Side-chain substitutions in a minibinder against a Gcp-like domain-containing protein

The target is a Gcp-like domain-containing protein from Bacillota.

Target sequence: MITVLLDSSNRDLAVGIGRDGKIIDSMSYEAWQRQSESMIPELDKILKKNQIKRTDISDIVVAIGPGSYTGVRIALTIAKVMALALNVPIYPVSSLRAMKIGSKPTIALINARSSRSYIGVFEKEKVILEDQIMTNEEVLKYIAKHSEYEISGDVQYLGLEGHKPNALKEMMNLKPIIKPCENSLGLKPIYLKD

Starting binder sequence: SEEEEKARQAAAVERLQELADRAEARAKVTPFYEDKYLAKALMHAIRFLLFGFQGNTPAEEIQMLVDHVEDFLDKVDKADEEANN

Structure prediction before any mutation:
């Protein structure tokens, strides 16, 4: 059973394949303006390298945001076409939830610009704080109040250091508890602004 | 009938191929950054996966993808027309 994993919710392109609950091959690099040109070719390279046919794909896990609006839509567009062409399900995952790390509660943060952050807080399978937007001031207060929580993300804009998540690995770990999308063509990004 | 279903499948796949060509053409001329990259993503994904329509996908489901892609490209065309006025 071969799972395709797609994450383009930040500046990095991440594409991987999983088998039996584990990532078996993946790539990640900063693709910024070329995510639309690169995602399929990189997947093809990974499939060929591992001697896996495109028809062997059994399901797709995709990060649906919050994050880069254009990046998320590119990944979703590709996932929708693949799901229909191969007749396989899509498992949509919050980009923040995919940032969970370690055994302690994780504060996942993505820069939302305009002195705001996308934030969620997760521990194992629990959602401590649902995906939401906060001012950076409120975020810093939350962090101070929960100093034992791990910080995940590129948080230099807050004057902090955080851990780099392994999003594709966590997306693979989350698949068993995610309900597949009932209507693949109707799948929408997570929008937290306004 | 089975023959009628296969004919509808083939027609929908052929239409999807035409839409991939349209998406490629639109990506070259659209002034809108996001639409350009989405059109490129659609074109690449459609062409990469066309052989996957091996008769397992009902024609109605292929037609839903056709309608979705066509609607997107129609919106891009309309936006380009408005930008040129």
């Amino acid at each position: 059973m071969i799972t395709v994993l797609l994450d383009s919710s930040n500046r990095d392109l991440a594409v991987g394949i999983g088998r039996d609950g584990k990532i078996i091959d993946s790539m990640s690099y900063e693709a910024w303006q070329r995510q639309s040109e690169s995602m399929i070719p990189e997947l093809d390279k990974i499939l060929k390298k591992n001697q896996i046919k495109r028809t062997d794909i059994s399901d797709i896990v995709v990060a649906i945001g919050p994050g880069s609006y254009t990046g998320v839509r590119i990944a979703l567009t590709i996932a929708k076409v693949m799901a229909l062409a191969l007749n396989v399900p899509i498992y949509p995952v919050s980009s923040l939830r995919a940032m969970k790390i370690g055994s302690k509660p994780t504060i996942a943060l993505i820069n939302a610009r305009s002195s705001r952050s996308y934030i969620g807080v997760f521990e194992k399978e629990k959602v401590i704080l649902e995906d939401q937007i906060m001012t950076n001031e409120e975020v810093l207060k939350y962090i101070a109040k929960h100093s034992e929580y791990e910080i995940s993300g590129d948080v230099q804009y807050l004057g902090l250091e955080g851990h780099k998540p392994n999003a594709l690995k966590e997306m693979m770990n989350l698949k068993p508890i995610i309900k597949p999308c009932e209507n693949s063509l109707g799948l929408k990004p997570i929008y937290l602004k306004d | 009938s089975e023959e009628e279903e296969k004919a509808r499948q083939a027609a929908a796949v052929e239409r999807l191929q035409e839409l991939a060509d349209r998406a490629e053409a639109r990506a070259k001329v659209t002034p809108f950054y996001e639409d350009k990259y989405l059109a490129k993503a659609l074109m690449h994904a459609i062409r990469f996966l066309l052989f996957g329509f091996q008769g397992n996908t009902p024609a109605e489901e292929i037609q839903m993808l056709v309608d979705h892609v066509e609607d997107f490209l129609d919106k891009v065309d309309k936006a380009d027309e408005e930008a040129n006025n």

All structures and binding effects described here are computed, and none is measured.

Candidate 1. With A45W, the binder likely ranks below the starting design, which remains the reference for comparison. A45, in the binder's second helix, rests against target I78 and V81. The tryptophan variant cannot be placed reliably on the target, which suggests that the helices meet too closely here for a large ring to replace a methyl group.

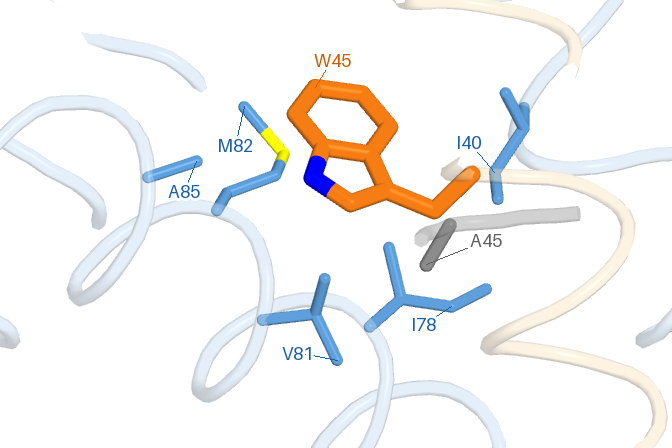
Binder A45W beside target I40, I78, V81, M82 and A85, with the old side chain gray, the new one orange and target residues blue. Only one of the repeated predictions is pictured each time, with dashes for its possible hydrogen bonds; the description keeps to bonds found in a majority of the models.

Candidate 2. When A41L and F48D are introduced into the reference, predicted binding is weakened, and both are dropped. In the second helix, binder A41 lies against target S36 and I78, while binder F48 covers target I40, D44 and R54. The variant's binding mode is uncertain. Leucine may crowd a tight site, and aspartate would trade a nonpolar ring for a negative charge near target D44.

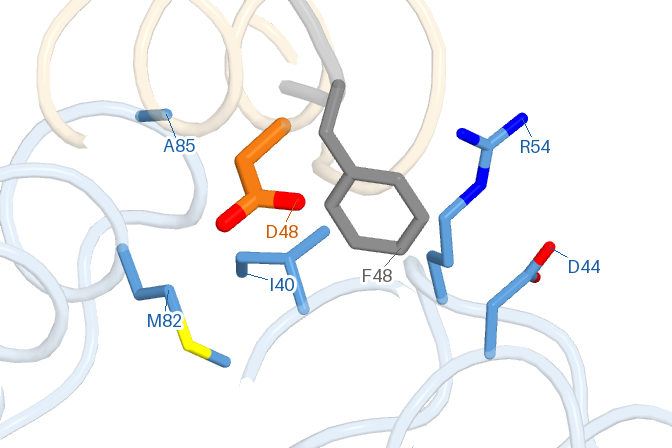
Binder F48D, laid onto the earlier design's pose, with target I40, D44, R54, M82 and A85.

Candidate 3. Introduced together, Y33Q, I46Y, F48Y and L65W are a predicted setback for binding, so the reference stands. Binder Y33 originally meets target Q33, binder I46 grazes target V81, and binder L65, in the third helix, sits on target V81 and L84. No dependable complex emerges for the variant. Added bulk at binder positions 46, 48 and 65 may obstruct close packing, but the effects cannot be separated.

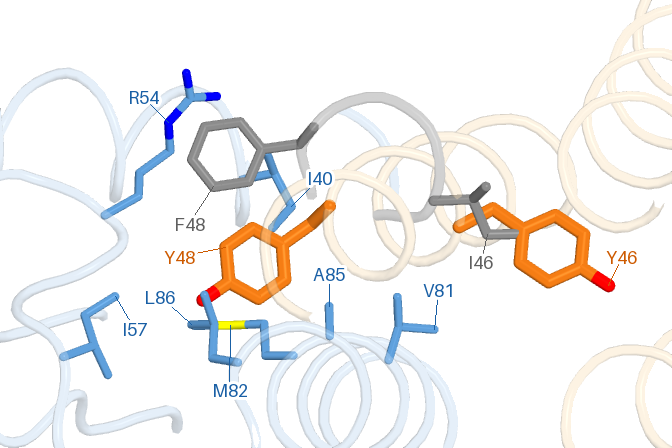
Binder F48Y and I46Y, laid onto the earlier design's pose, near target I40, R54, V81 and M82.

Candidate 4. For the Y37Q variant, the modelled interface binds far better, and this design becomes the reference. The tyrosine, in the second helix, lies against target Q33 and S36 and hydrogen-bonds to the backbone of the former. Glutamine instead hydrogen-bonds to target S36 and settles against S36, T70 and I74, while binder A41 loses its contact with S36. A slender, flexible polar chain probably fits this partly polar, partly hydrophobic patch better than a rigid ring.

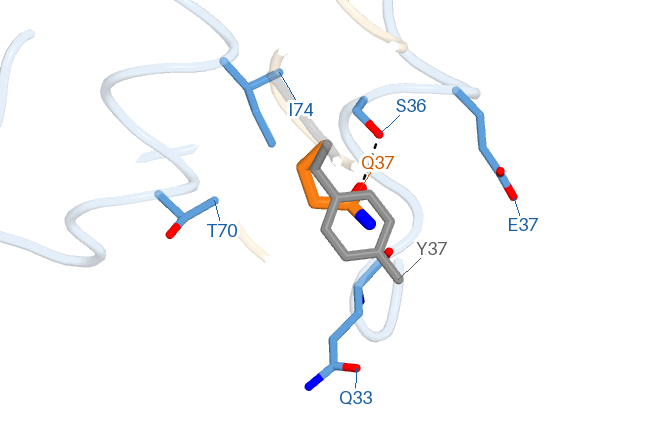
Binder Y37Q with target Q33, S36, E37, T70 and I74.

Candidate 5. The variant with E34Q, K40H, G52A and F53I shows essentially unchanged predicted binding and is not retained. Binder position 34 exchanges a salt bridge with target R73 for a hydrogen bond, and position 40 loses its salt bridge with target E37. In the binder's loop, A52 only skims the surface, I53 meets target A85 but no longer L84, and binder T57 loses its hydrogen bond to the L84 backbone. Binder F48 gains target L43. The salt bridges may contribute little, as is common near solvent, or their loss may be offset.

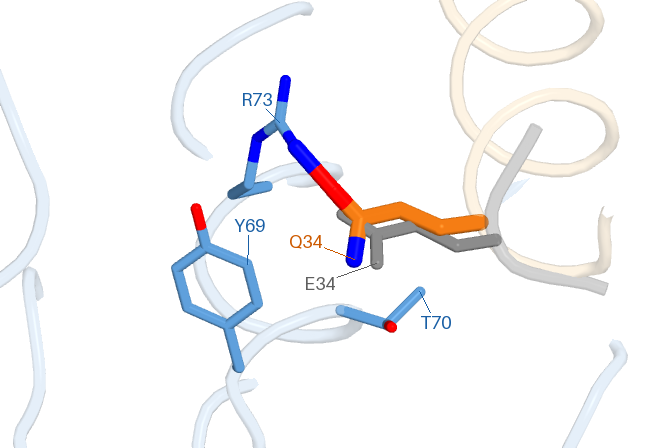
Binder E34Q with target Y69, T70 and R73.

Candidate 6. The F53L variant underperforms the reference in computed binding and is set aside. The loop phenylalanine spans target L84 and A85, whereas leucine reaches only A85. Binder T57 again loses its hydrogen bond and E34 leaves target T70, although binder A45 and F48 gain target I40 and L43, respectively. Similar loop losses carry no net penalty in candidate 5, so the contacts do not fully explain this result.

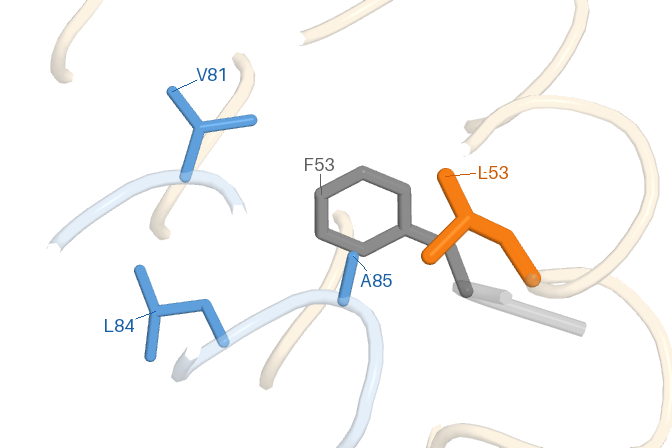
Binder F53L with target V81, L84 and A85.

Candidate 7. With A41H, L42T, I46V and T57L, the binder is predicted to rank far below the reference, which is kept. In the reference, binder A41 nestles against target T77 and I78, binder L42 also meets T77, and binder I46 is peripheral. The variant has no reliable docked arrangement. Histidine may be too large for the alanine site, threonine offers less nonpolar surface than leucine, and leucine at 57 lacks a hydroxyl to offer the backbone of target L84.

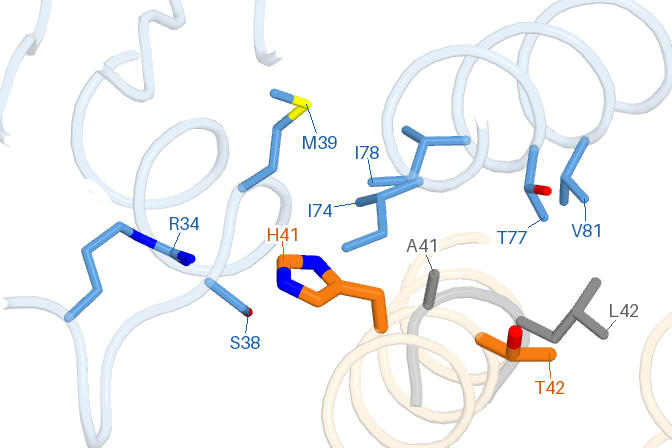
Binder A41H and L42T near target I74, T77, I78 and V81.

Candidate 8. When E34M, F48R, G52E and T57N enter the reference, modelled binding is greatly weakened, and none is carried forward. The new contacts cannot be assigned with confidence. Methionine cannot keep the salt bridge from binder E34 to target R73, and arginine at 48 would bring a positive charge beside target I40 and R54. The loop substitutions might also disturb the approach to target L84, A85 and L86.

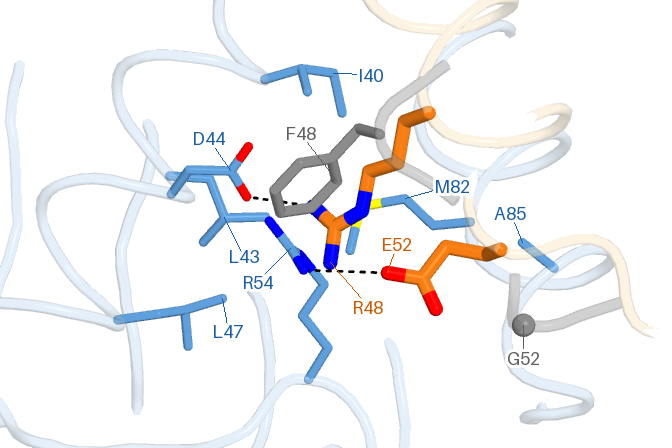
Binder F48R and G52E near target I40, L43, D44, L47 and R54.

Candidate 9. Introduced as a group, Q37Y, K40H, H44R and I46V are a large predicted setback, leaving the reference in place. Tyrosine at binder position 37 hydrogen-bonds to target Q33 instead of S36. Binder H40 forfeits the salt bridge to target E37, and binder T57 loses its bond to target L84. Binder R44 adds contact with target P41 and a hydrogen bond to the target E37 backbone, while binder V46 stays marginal. Given candidate 4, the returning tyrosine is a plausible cause, though it is not isolated here.

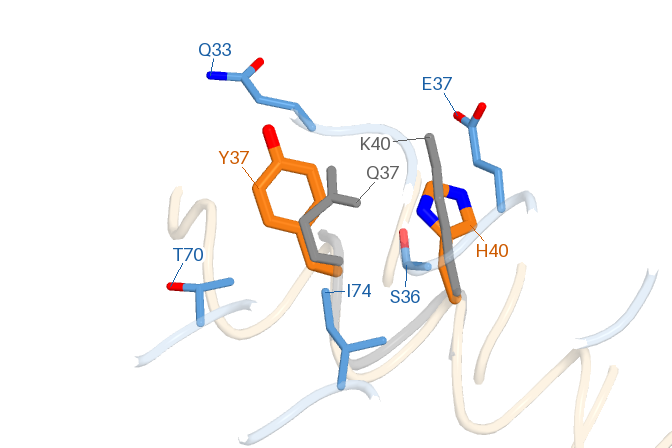
Binder Q37Y and K40H with target Q33, S36, E37, T70 and I74.

Candidate 10. For the variant with F51K and E61K, the interface is predicted to bind far better, making it the new reference. Binder F51, in the loop, has no stable partner, and its replacement only brushes target R54. In the third helix, binder E61 grazes target L84, whereas K61 lies against target N87. Binder F48 gains target L43 and L47, and binder A45 gains target I40, while binder Y33 and F53 lose their packing. The second helix may seat more snugly, but neither lysine can be credited alone.

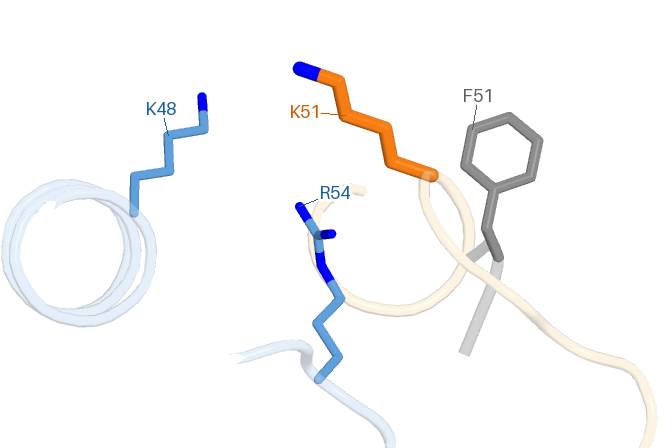
Binder F51K, with the old binder laid onto the new pose, beside target K48 and R54.

Candidate 11. The variant with L42Y, H44F, L49V and I62L shows better computed binding and takes over as the reference. Binder Y42 keeps target T77 and extends to V81, while binder F44 adds target P41 to E37 and I40. The shorter binder V49 releases target V81 but holds M82, A85 and L86, and binder L62 eases away from A85. Binder F48 now also reaches target I57 and M82. Together, the substitutions appear to improve the nonpolar fit along the second helix.

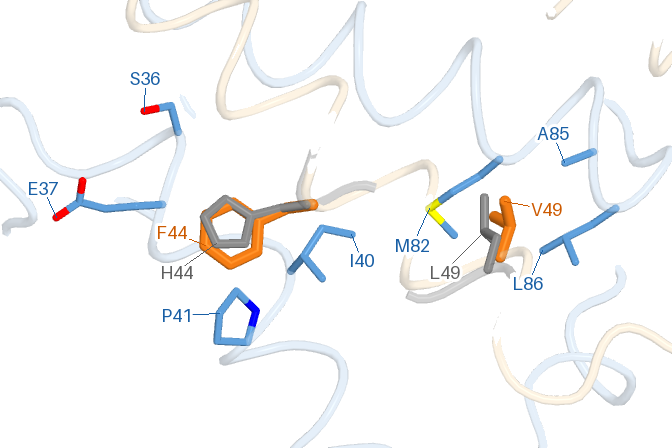
Binder L49V and H44F near target E37, I40, P41, M82, A85 and L86.

Candidate 12. The Q37E variant's predicted binding parallels that of the reference, so glutamine stays. Glutamate preserves the hydrogen bond to target S36 and the packing against S36, T70 and I74. The two side chains are nearly identical in shape, which seems to matter more here than charge.

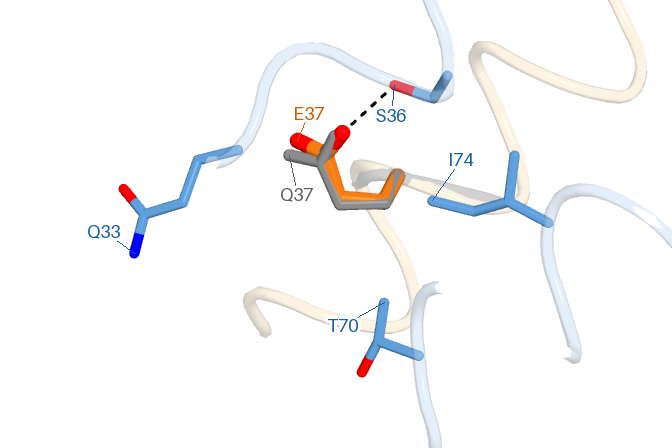
Binder Q37E with target Q33, S36, T70 and I74.

Candidate 13. With Y33R, Q37K, F44H and M64V, the binder likely ranks alongside the reference, which is retained. Binder position 33 remains at the fringe. Binder K37 keeps target I74 but lacks the hydrogen bond to S36, and binder H44 keeps only target I40. In return, binder V64 meets target L84 as well as L185, and binder K40 and A45 gain packing on target E37 and I40, respectively. Gains may balance losses, or the bond to target S36 may be dispensable when binder position 37 is slim and flexible.

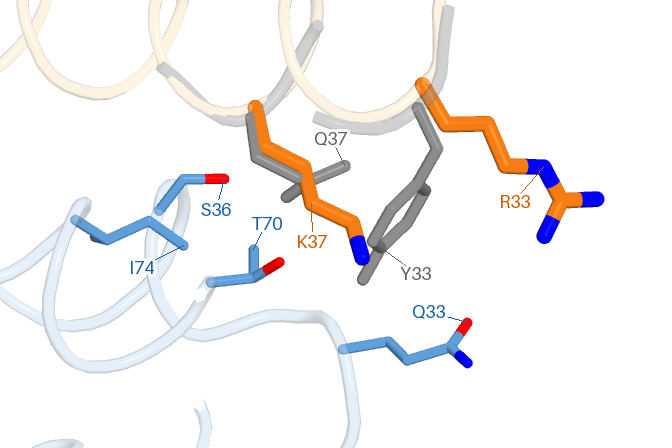
Binder Q37K and Y33R with target Q33, S36, T70 and I74.

Candidate 14. When K40H, F44W, A45Y and L62D are introduced, binding is expected to weaken sharply, and the reference holds. Binder Y45 reaches target V81, M82 and A85 and hydrogen-bonds to the M82 backbone, but gives up alanine's contact with I78. Binder W44 retains only target P41, binder H40 loses the salt bridge, and binder D62 has no lasting contact. Binder A41 also leaves target T77, and binder F48 leaves target L43 and I57. As in candidate 1, a ring at 45 may wedge the helices apart, though the other substitutions could contribute.

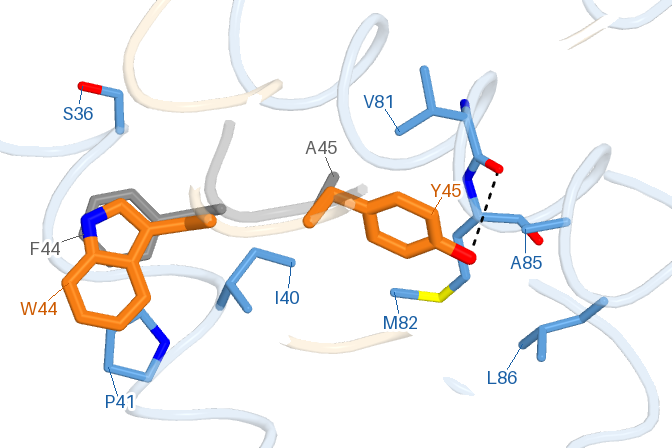
Binder A45Y and F44W near target I40, P41, V81, M82 and A85.

Candidate 15. Introduced into this binder, K40L, F48R, K61W and L65M are a major setback for modelled binding and are not kept. Binder R48 forms a salt bridge with target D44 and still meets I40, but loses L43, L47, R54, I57 and M82. Binder L40 cannot pair with target E37, and binder W61 swaps a hydrogen bond to target N87 for contact with L84. Binder M65 keeps leucine's partners. The new ion pair probably cannot repay the lost hydrophobic burial and polar bonds.

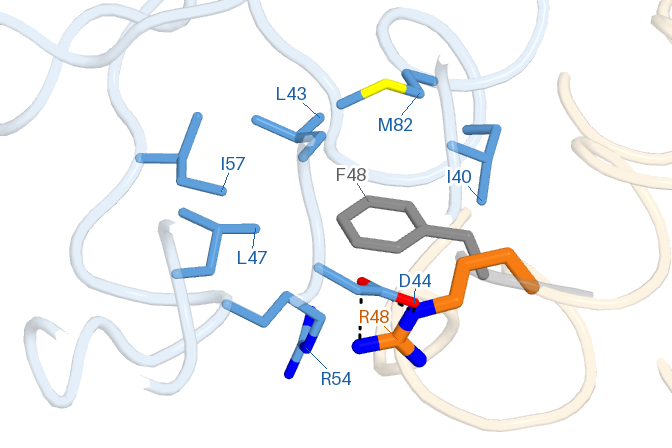
Binder F48R with target I40, L43, D44, L47, R54, I57 and M82.

The best design in the series is candidate 11, which carries Y37Q, L42Y, H44F, L49V, F51K, E61K and I62L. It is predicted to bind far better than the start, and its interface is modelled with confidence.

Final binder sequence: SEEEEKARQAAAVERLQELADRAEARAKVTPFYEDKQLAKAYMFAIRFVLKGFQGNTPAEKLQMLVDHVEDFLDKVDKADEEANN

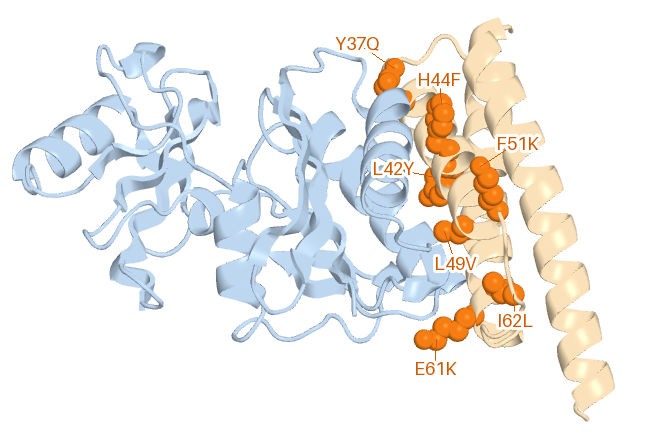
The whole final complex, with the target pale blue, the binder pale orange and the side chains that differ from the start as orange spheres.

Against this target, the predictions favor a closely fitted, largely nonpolar second helix. Binder F48 occupies the patch formed by target I40, L43, L47, I57 and M82, and its backbone hydrogen-bonds to target R54. Alanines at binder positions 41 and 45 allow a close approach to target T77, I78 and V81. Around them, binder L38 covers target R73 and I74, binder L65 covers target V81, L84 and A85, and binder Y42, F44, V49 and L62 are favored as a set.

Among the polar sites, binder position 37 is best served by a flexible chain such as glutamine or glutamate beside target S36. Lysines at binder 51 and 61 are favored as a pair, with the latter bonding to target N87, even though the former lies near the like charge of target R54. Binder E34 and K40 form salt bridges with target R73 and E37, but appear more replaceable.

The predictions argue directly against tyrosine at binder position 37, tryptophan at 45 and, in the background tested, leucine at 53. Enlarging binder A41 or replacing F48 with a charged or more polar residue also appears best avoided, although that evidence comes only from combined substitutions.